The target was an antitoxin Xre/MbcA/ParS-like toxin-binding domain-containing protein from Pseudomonadota.

Target sequence: MSALTTKDVAQRLHRYDLDELIDRGAQIFGDKERFFQWMLNSQDTFNGIRPIDILDSEDGKEELIDTLTVLENAHQYG

Starting antibody Fv, numbered sequentially along each chain: VH: QVQLQQSGPELVRPGVSVKISCKGSGYSFRFNNIHWVKQSHAESLEWIGVISPYNGEINYNQKFKDKATMTVDISSSTAYLELARLTSEDSAIYYCARSPLFVPIIQYWGQGTLVTVSS VL: DIVMTQTPKFLLVSAGDKVTITCKASQSVSNYLTWYQQKPGQSPKLLIYYASVRYAGVPDRFTGSGYGTDFTFTISTVQAEDLAVYFCQQIYSDVFTFGGGTKVEIK

This is the structural model for those sequences.
Amino acid sequence: MSALTTKDVAQRLHRYDLDELIDRGAQIFGDKERFFQWMLNSQDTFNGIRPIDILDSEDGKEELIDTLTVLENAHQYG
Amino acid sequence: QVQLQQSGPELVRPGVSVKISCKGSGYSFRFNNIHWVKQSHAESLEWIGVISPYNGEINYNQKFKDKATMTVDISSSTAYLELARLTSEDSAIYYCARSPLFVPIIQYWGQGTLVTVSS
Amino acid sequence: DIVMTQTPKFLLVSAGDKVTITCKASQSVSNYLTWYQQKPGQSPKLLIYYASVRYAGVPDRFTGSGYGTDFTFTISTVQAEDLAVYFCQQIYSDVFTFGGGTKVEIK
Repeated sequence: MSALTTKDVAQRLHRYDLDELIDRGAQIFGDKERFFQWMLNSQDTFNGIRPIDILDSEDGKEELIDTLTVLENAHQYG
Repeated sequence: QVQLQQSGPELVRPGVSVKISCKGSGYSFRFNNIHWVKQSHAESLEWIGVISPYNGEINYNQKFKDKATMTVDISSSTAYLELARLTSEDSAIYYCARSPLFVPIIQYWGQGTLVTVSS
Repeated sequence: DIVMTQTPKFLLVSAGDKVTITCKASQSVSNYLTWYQQKPGQSPKLLIYYASVRYAGVPDRFTGSGYGTDFTFTISTVQAEDLAVYFCQQIYSDVFTFGGGTKVEIK
């Protein structure tokens, strides 16, 4: 299987009309590259699911947005 | 609105198994994780484990690995906890609870299911 | 397993008092610590996550702080409806563990 890259993350976010999340993710994770690495990472969760893999459905997009909101609030108040 | 509706109370004899249900509504069942928690008394909560409906992955607390079996049925948006070969130590309230897919923050809890094992 | 030691076990206070509850973890859990409220006859309710972030709709009188092993939960001005058992929970390790709970009663 070919590995997805951080360039692939940016392309998928654009394709799914989620470009606005890039700046939010950069704020949360420190920079864009760290956010994109989080989108590709399946090893930090018990279920092995990568955030980038659920974006092809509306309820998957909503789950990503909800997750970023949870993390954003922790960053803001932290 | 998000709801987790659990099955009713169980009064059973030792050695029997029970299966508790937890029906989720008002959210994406497949993209949210279900936790199970045992409350033996007012000041004793124990985490049993978590199941991800999306791919069926499970993480059990090792203490409960031989006691509890977690399953899901996505078509009915229902999670199940089966407790094997009950003893009086299994008498408790059992909760299902929901967290987001990528963070383990439990946000919503079911109403609890009382299991009483009479001896 | 990470042991969460919660103190005190019981508080009897007057309305308007400040309540302080402590959780100590047997090893570092970073800020991966939640606080729950369980009123009589109810299921637990999330109050604080990531040690200090109030969940949506939680009143300002509830606060949390701490990092690593030592965590504090505070009710600045306790009200009659705050009668409950309060629990901490670490979500750092593979096996999540709860504190032993603190029962708060109002005179």

All structures and outcomes here were predicted by computation, and none came from an experiment.

## Variant 1: VH 52, 57 and 102

Swapping VH Ser52 to Tyr, Glu57 to Ser and Phe102 to Trp made the modelled interface deteriorate, so the starting Fv remained the working design. Trp102 hydrogen-bonded to the target's Ile49 backbone, and Ser57 to target Asn47. However, Tyr52 only grazed target Phe46, and VH Asn33, Val50 and Ser57 no longer lay against it. Loosening the hold on this aromatic ring may have outweighed the new bonds.

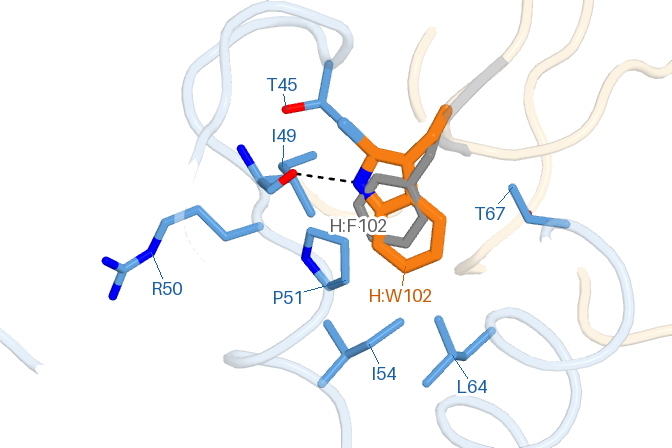
VH Phe102 to Trp near target Ile49, Pro51, Ile54 and Thr67, with the old side chain gray, the new one orange and target residues blue. Each close-up shows one of several predicted models, with close polar atoms joined by dashes; the description keeps to bonds found in a majority of the models.

## Variant 2: VH 32 and 55, VL 50

With VH Asn32 to Tyr, VH Asn55 to Tyr and VL Tyr50 to Phe, the modelled interface held steady, and the swaps were dropped. Tyr32 hydrogen-bonded to target Asp66, while Tyr55 traded a bond to the target's Asn47 backbone for contact with target Ile54. Phe50 still met target Leu71 and Ala74 without a hydroxyl. Gains and losses may have cancelled.

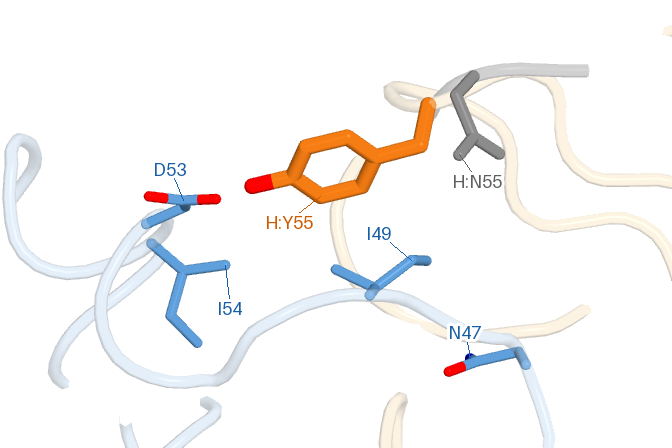
VH Asn55 to Tyr beside target Asn47, Ile49 and Ile54.

## Variant 3: VL 53

The modelled interface deteriorated on swapping VL Val53 to Leu, which was not kept. In CDR-L2, valine had touched Asn73, Ala74 and Tyr77 on a target helix, whereas leucine retained only Ala74. VL Tyr49 and Tyr50 also lost target Val70 and Leu71, respectively, suggesting that the longer side chain held its neighbours away.

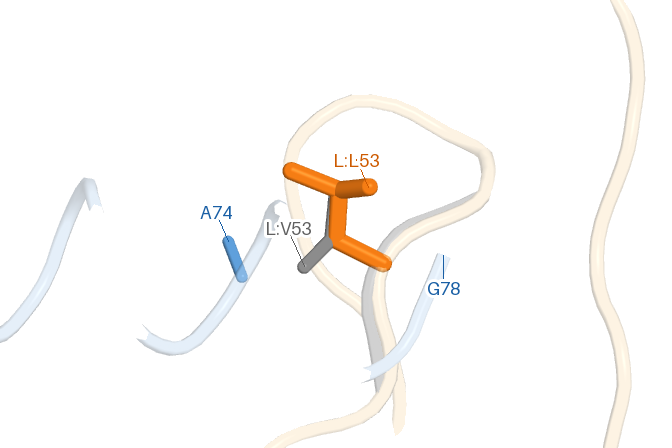
VL Val53 to Leu near target Ala74 and Gly78, with the old binder overlaid on the new pose.

## Variant 4: VL 53

VL Val53 to Ala improved the modelled interface and entered the working design. Alanine still touched target Ala74 and Tyr77. Although it gave up target Asn73, the framework residue VL Tyr49 now hydrogen-bonded there and also reached target Ala74. A smaller side chain probably let this tyrosine settle against the helix.

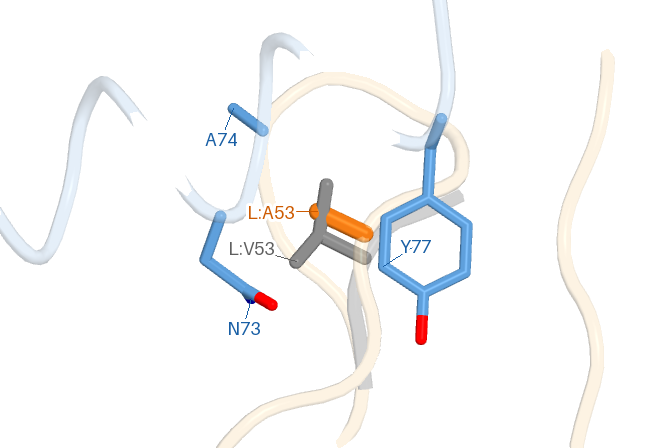
VL Val53 to Ala with target Asn73, Ala74 and Tyr77.

## Variant 5: VL 52

Swapping VL Ser52 to Asn left the modelled interface essentially unchanged. Serine had only brushed target Tyr77, and asparagine hydrogen-bonded to its backbone. Such a bond at the edge of an interface may do little more than replace one to water. Serine stayed.

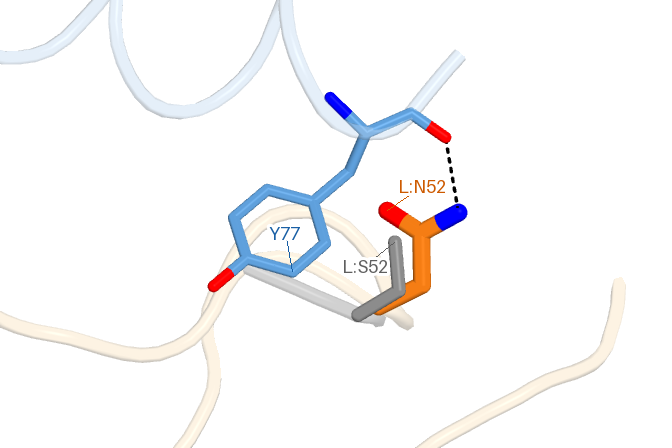
VL Ser52 to Asn beside target Tyr77.

## Variant 6: VH 102

VH Phe102 to Leu made no appreciable difference to the modelled interface and was set aside. This CDR-H3 position kept target Pro51 and Ile54, exchanging the target's Gln43, Ile49 and Arg50 for its Leu64 and Thr67. Elsewhere, VH Arg30 lost its salt bridge to target Asp59. The largely nonpolar patch apparently accepted an aliphatic side chain as well as a ring.

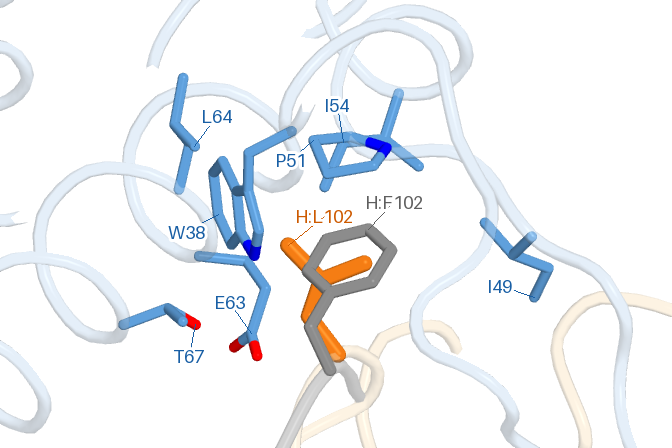
VH Phe102 to Leu among target Ile49, Pro51, Ile54, Leu64 and Thr67.

## Variant 7: VH 50, 54 and 101

When VH Val50 to Lys, Tyr54 to Leu and Leu101 to Gln were combined, the modelled interface deteriorated sharply, and none was kept. Leu54 preserved contact with target Ile49, but Lys50 lost target Phe46, as did VH Ser52 and Glu57. Gln101 bonded to that residue's backbone while abandoning leucine's packing against target Ile49, Ile54 and Glu63. Placing charged and polar groups against nonpolar surface was the likely cost, though no swap was tested alone here.

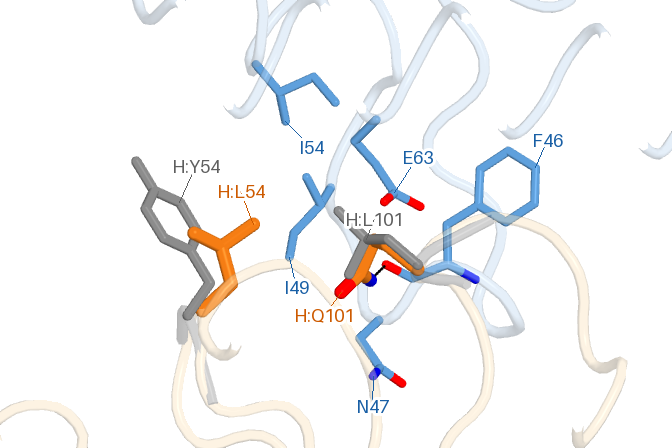
VH Leu101 to Gln and Tyr54 to Leu near target Phe46, Ile49, Ile54 and Glu63.

## Variant 8: VL 52

The modelled interface improved with VL Ser52 to Arg, which joined Ala53 in the working design. Arginine lay along target Tyr77 and hydrogen-bonded to the backbone of both that residue and target Gly78. Asparagine had bonded only to the tyrosine, so arginine's longer reach, perhaps helped by its positive charge, offered a plausible explanation.

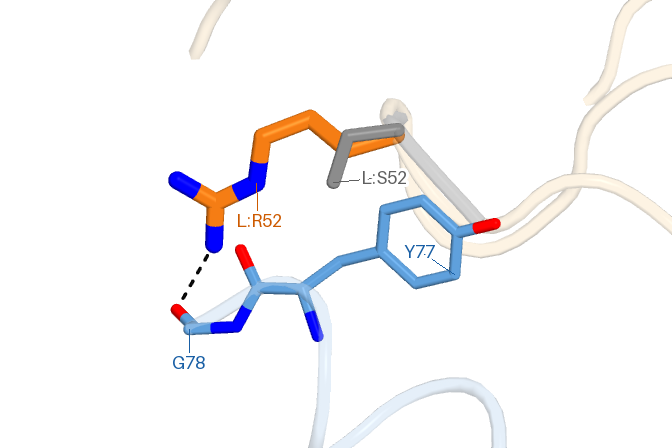
VL Ser52 to Arg with target Tyr77 and Gly78.

## Variant 9: VH 32

After swapping VH Asn32 to Arg, the modelled interface was about as before, and the working design stood. In CDR-H1, a hydrogen bond to target Glu63 gave way to salt bridges with target Glu63 and Asp66. The charges were complementary, but the cost of shedding water may have offset them, as may VH Val103's lost contact with target Leu71.

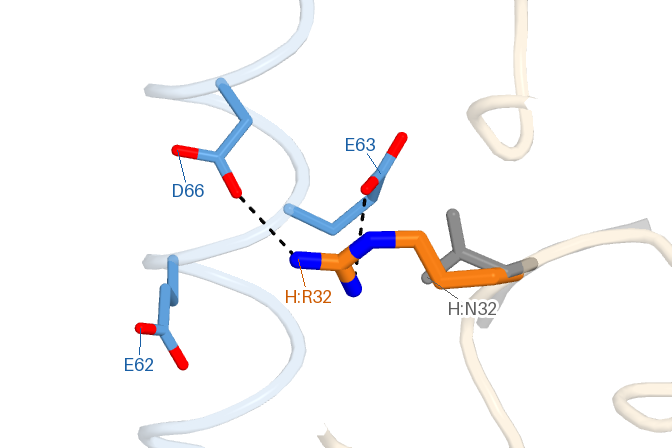
VH Asn32 to Arg facing target Glu62, Glu63 and Asp66.

## Variant 10: VH 32, 57 and 100

Together, VH Asn32 to Arg, Glu57 to Ala and Pro100 to Leu improved the modelled interface, and all were carried forward. Arg32 formed the same salt bridges as before. Ala57 kept glutamate's contacts with target Phe46 and Asn47 while removing a negative charge near an acidic protein. Leu100 reached the nonpolar target Val70, where proline had merely skimmed target Glu63 and Thr67. Since Arg32 alone had been neutral, the gain presumably needed at least one of the other swaps.

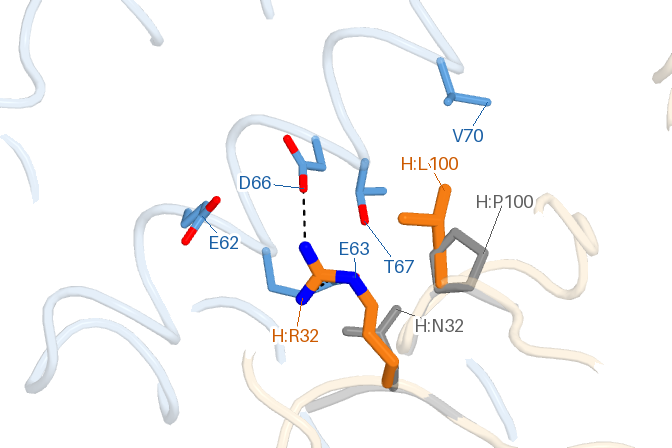
VH Asn32 to Arg and Pro100 to Leu with target Glu63, Asp66, Thr67 and Val70.

## Variant 11: VL 54

VL Arg54 to Leu neither improved the modelled interface nor made it deteriorate, and arginine was retained. The position bonded to target Asn73 through its own backbone, which leucine could do equally well. VL Arg52 lost its packing against target Tyr77 without evident cost.

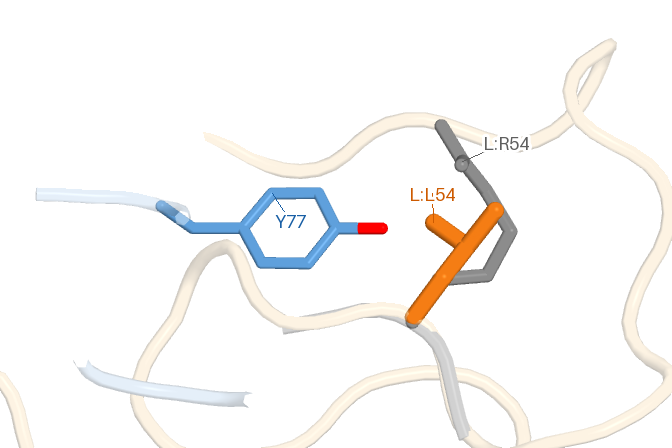
VL Arg54 to Leu near target Tyr77.

## Variant 12: VL 53

Swapping VL Ala53 to Trp caused the modelled interface to deteriorate, so alanine stayed. Tryptophan hydrogen-bonded to the target's Asn73 backbone but lost target Tyr77, and VL Tyr49 lost a bond to the target's Val70 backbone. As with leucine, extra bulk seemed to unsettle the nearby tyrosine.

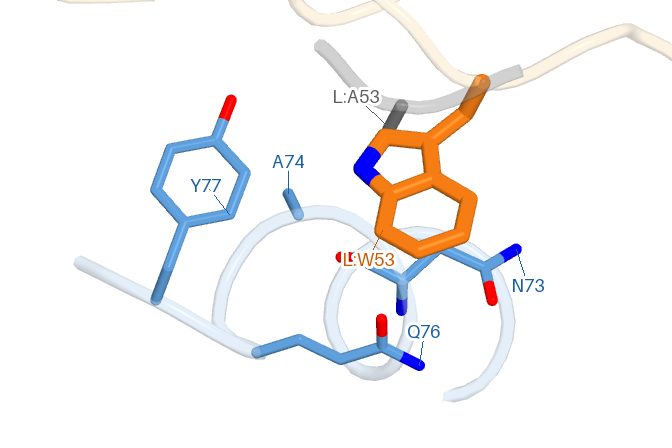
VL Ala53 to Trp beside target Asn73, Ala74, Gln76 and Tyr77.

## Variant 13: VH 31 and 103, VL 53

With VH Phe31 to Leu, VH Val103 to Ala and VL Ala53 to Ile, the modelled interface deteriorated severely, and the variant was discarded. Leu31 lost target Gly60, while Ala103 lost target Thr67 and found no lasting partner. Ile53 exchanged target Tyr77 for target Asn73, and VL Tyr49 and Arg54 lost hydrogen bonds to that helix. Crowding at VL 53 fitted the earlier pattern, but the smaller VH side chains could also have contributed.

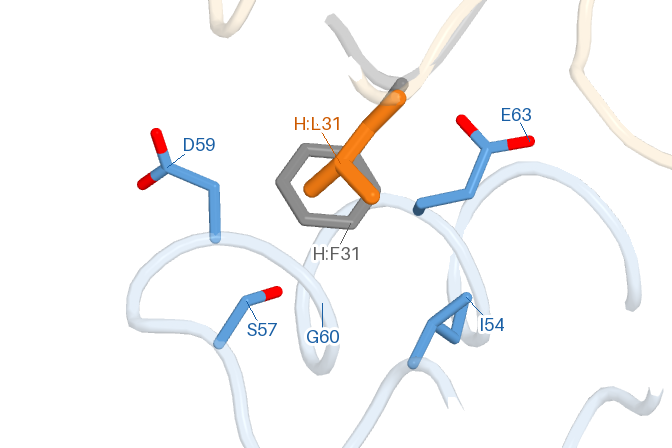
VH Phe31 to Leu near target Ile54, Asp59, Gly60 and Glu63.

## Variant 14: VH 54

On its own, VH Tyr54 to Leu left the modelled interface much the same and was not adopted. This CDR-H2 position kept target Ile49 and lost target Ile54. That tolerance suggested that Lys50, Gln101 or both had driven the deterioration in variant 7.

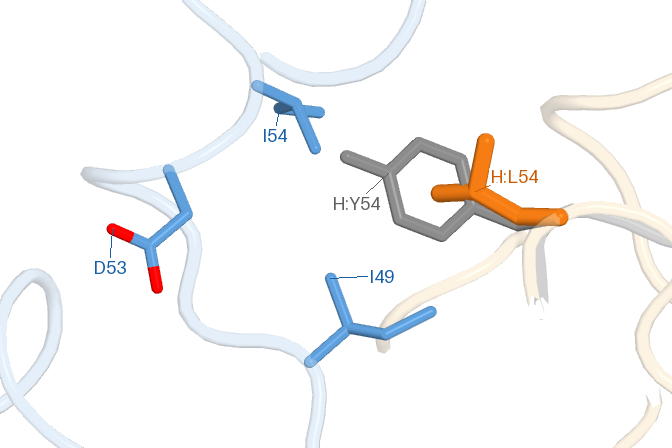
VH Tyr54 to Leu with target Ile49, Asp53 and Ile54.

## Variant 15: VL 54

The modelled interface held level with VL Arg54 to Lys, and the working design was unchanged. The binder's backbone again supplied the bond to target Asn73, which likely explained why arginine, leucine and lysine served alike.

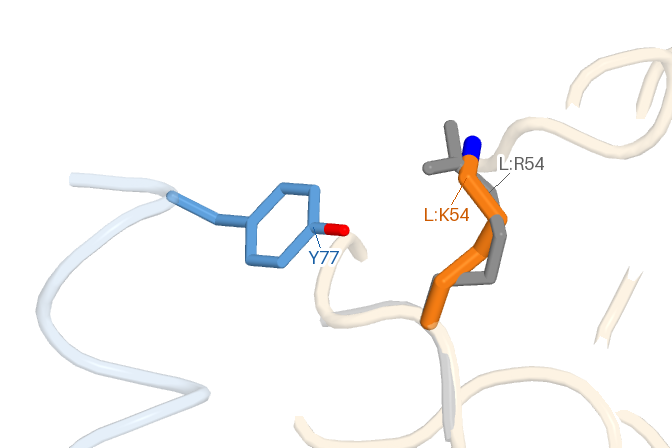
VL Arg54 to Lys near target Tyr77.

## What the predictions favored

The best design was variant 10, carrying VH Arg32, Ala57 and Leu100 with VL Arg52 and Ala53. Its modelled interface was confidently predicted and had improved greatly over the start.

Final sequence: VH: QVQLQQSGPELVRPGVSVKISCKGSGYSFRFRNIHWVKQSHAESLEWIGVISPYNGAINYNQKFKDKATMTVDISSSTAYLELARLTSEDSAIYYCARSLLFVPIIQYWGQGTLVTVSS VL: DIVMTQTPKFLLVSAGDKVTITCKASQSVSNYLTWYQQKPGQSPKLLIYYARARYAGVPDRFTGSGYGTDFTFTISTVQAEDLAVYFCQQIYSDVFTFGGGTKVEIK

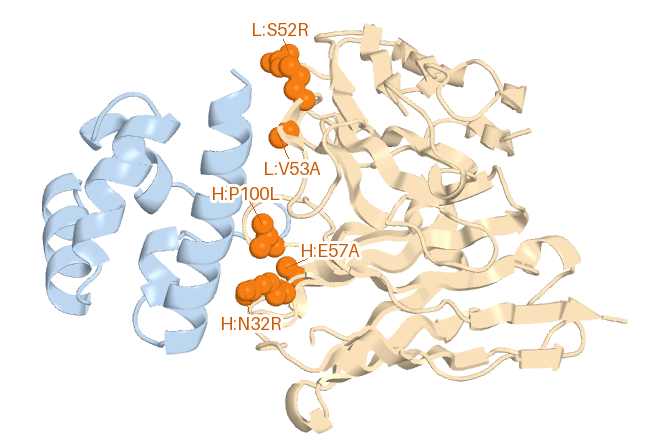
The final complex, with the target pale blue, the binder pale orange and side chains differing from the start as orange spheres.

On VH, the predictions favored nonpolar coverage of the target's Ile49, Pro51 and Ile54, supplied by Phe31, Tyr54, Leu101 and Phe102, with leucine tolerated at 54 or 102. Target Phe46 was cradled by VH Asn33, Val50, Ser52, Ala57 and Asn59. VH Leu100 against target Val70 and VH Arg32 against target Glu63 and Asp66 were favored as part of a combination with Ala57.

On VL, the clearest preferences were for a small residue at 53, leaving Tyr49 close to target Val70, Asn73 and Ala74, and for a long hydrogen-bond donor, arginine, at 52 to reach target Gly78. VL 54 contributed through its backbone and accepted varied side chains.

The predictions disfavored bulk at VL 53 and, less certainly because they came in combinations, a large ring at VH 52 and charged or polar replacements at VH 50 and 101. New hydrogen bonds did not by themselves bring a predicted gain, especially where existing packing was lost.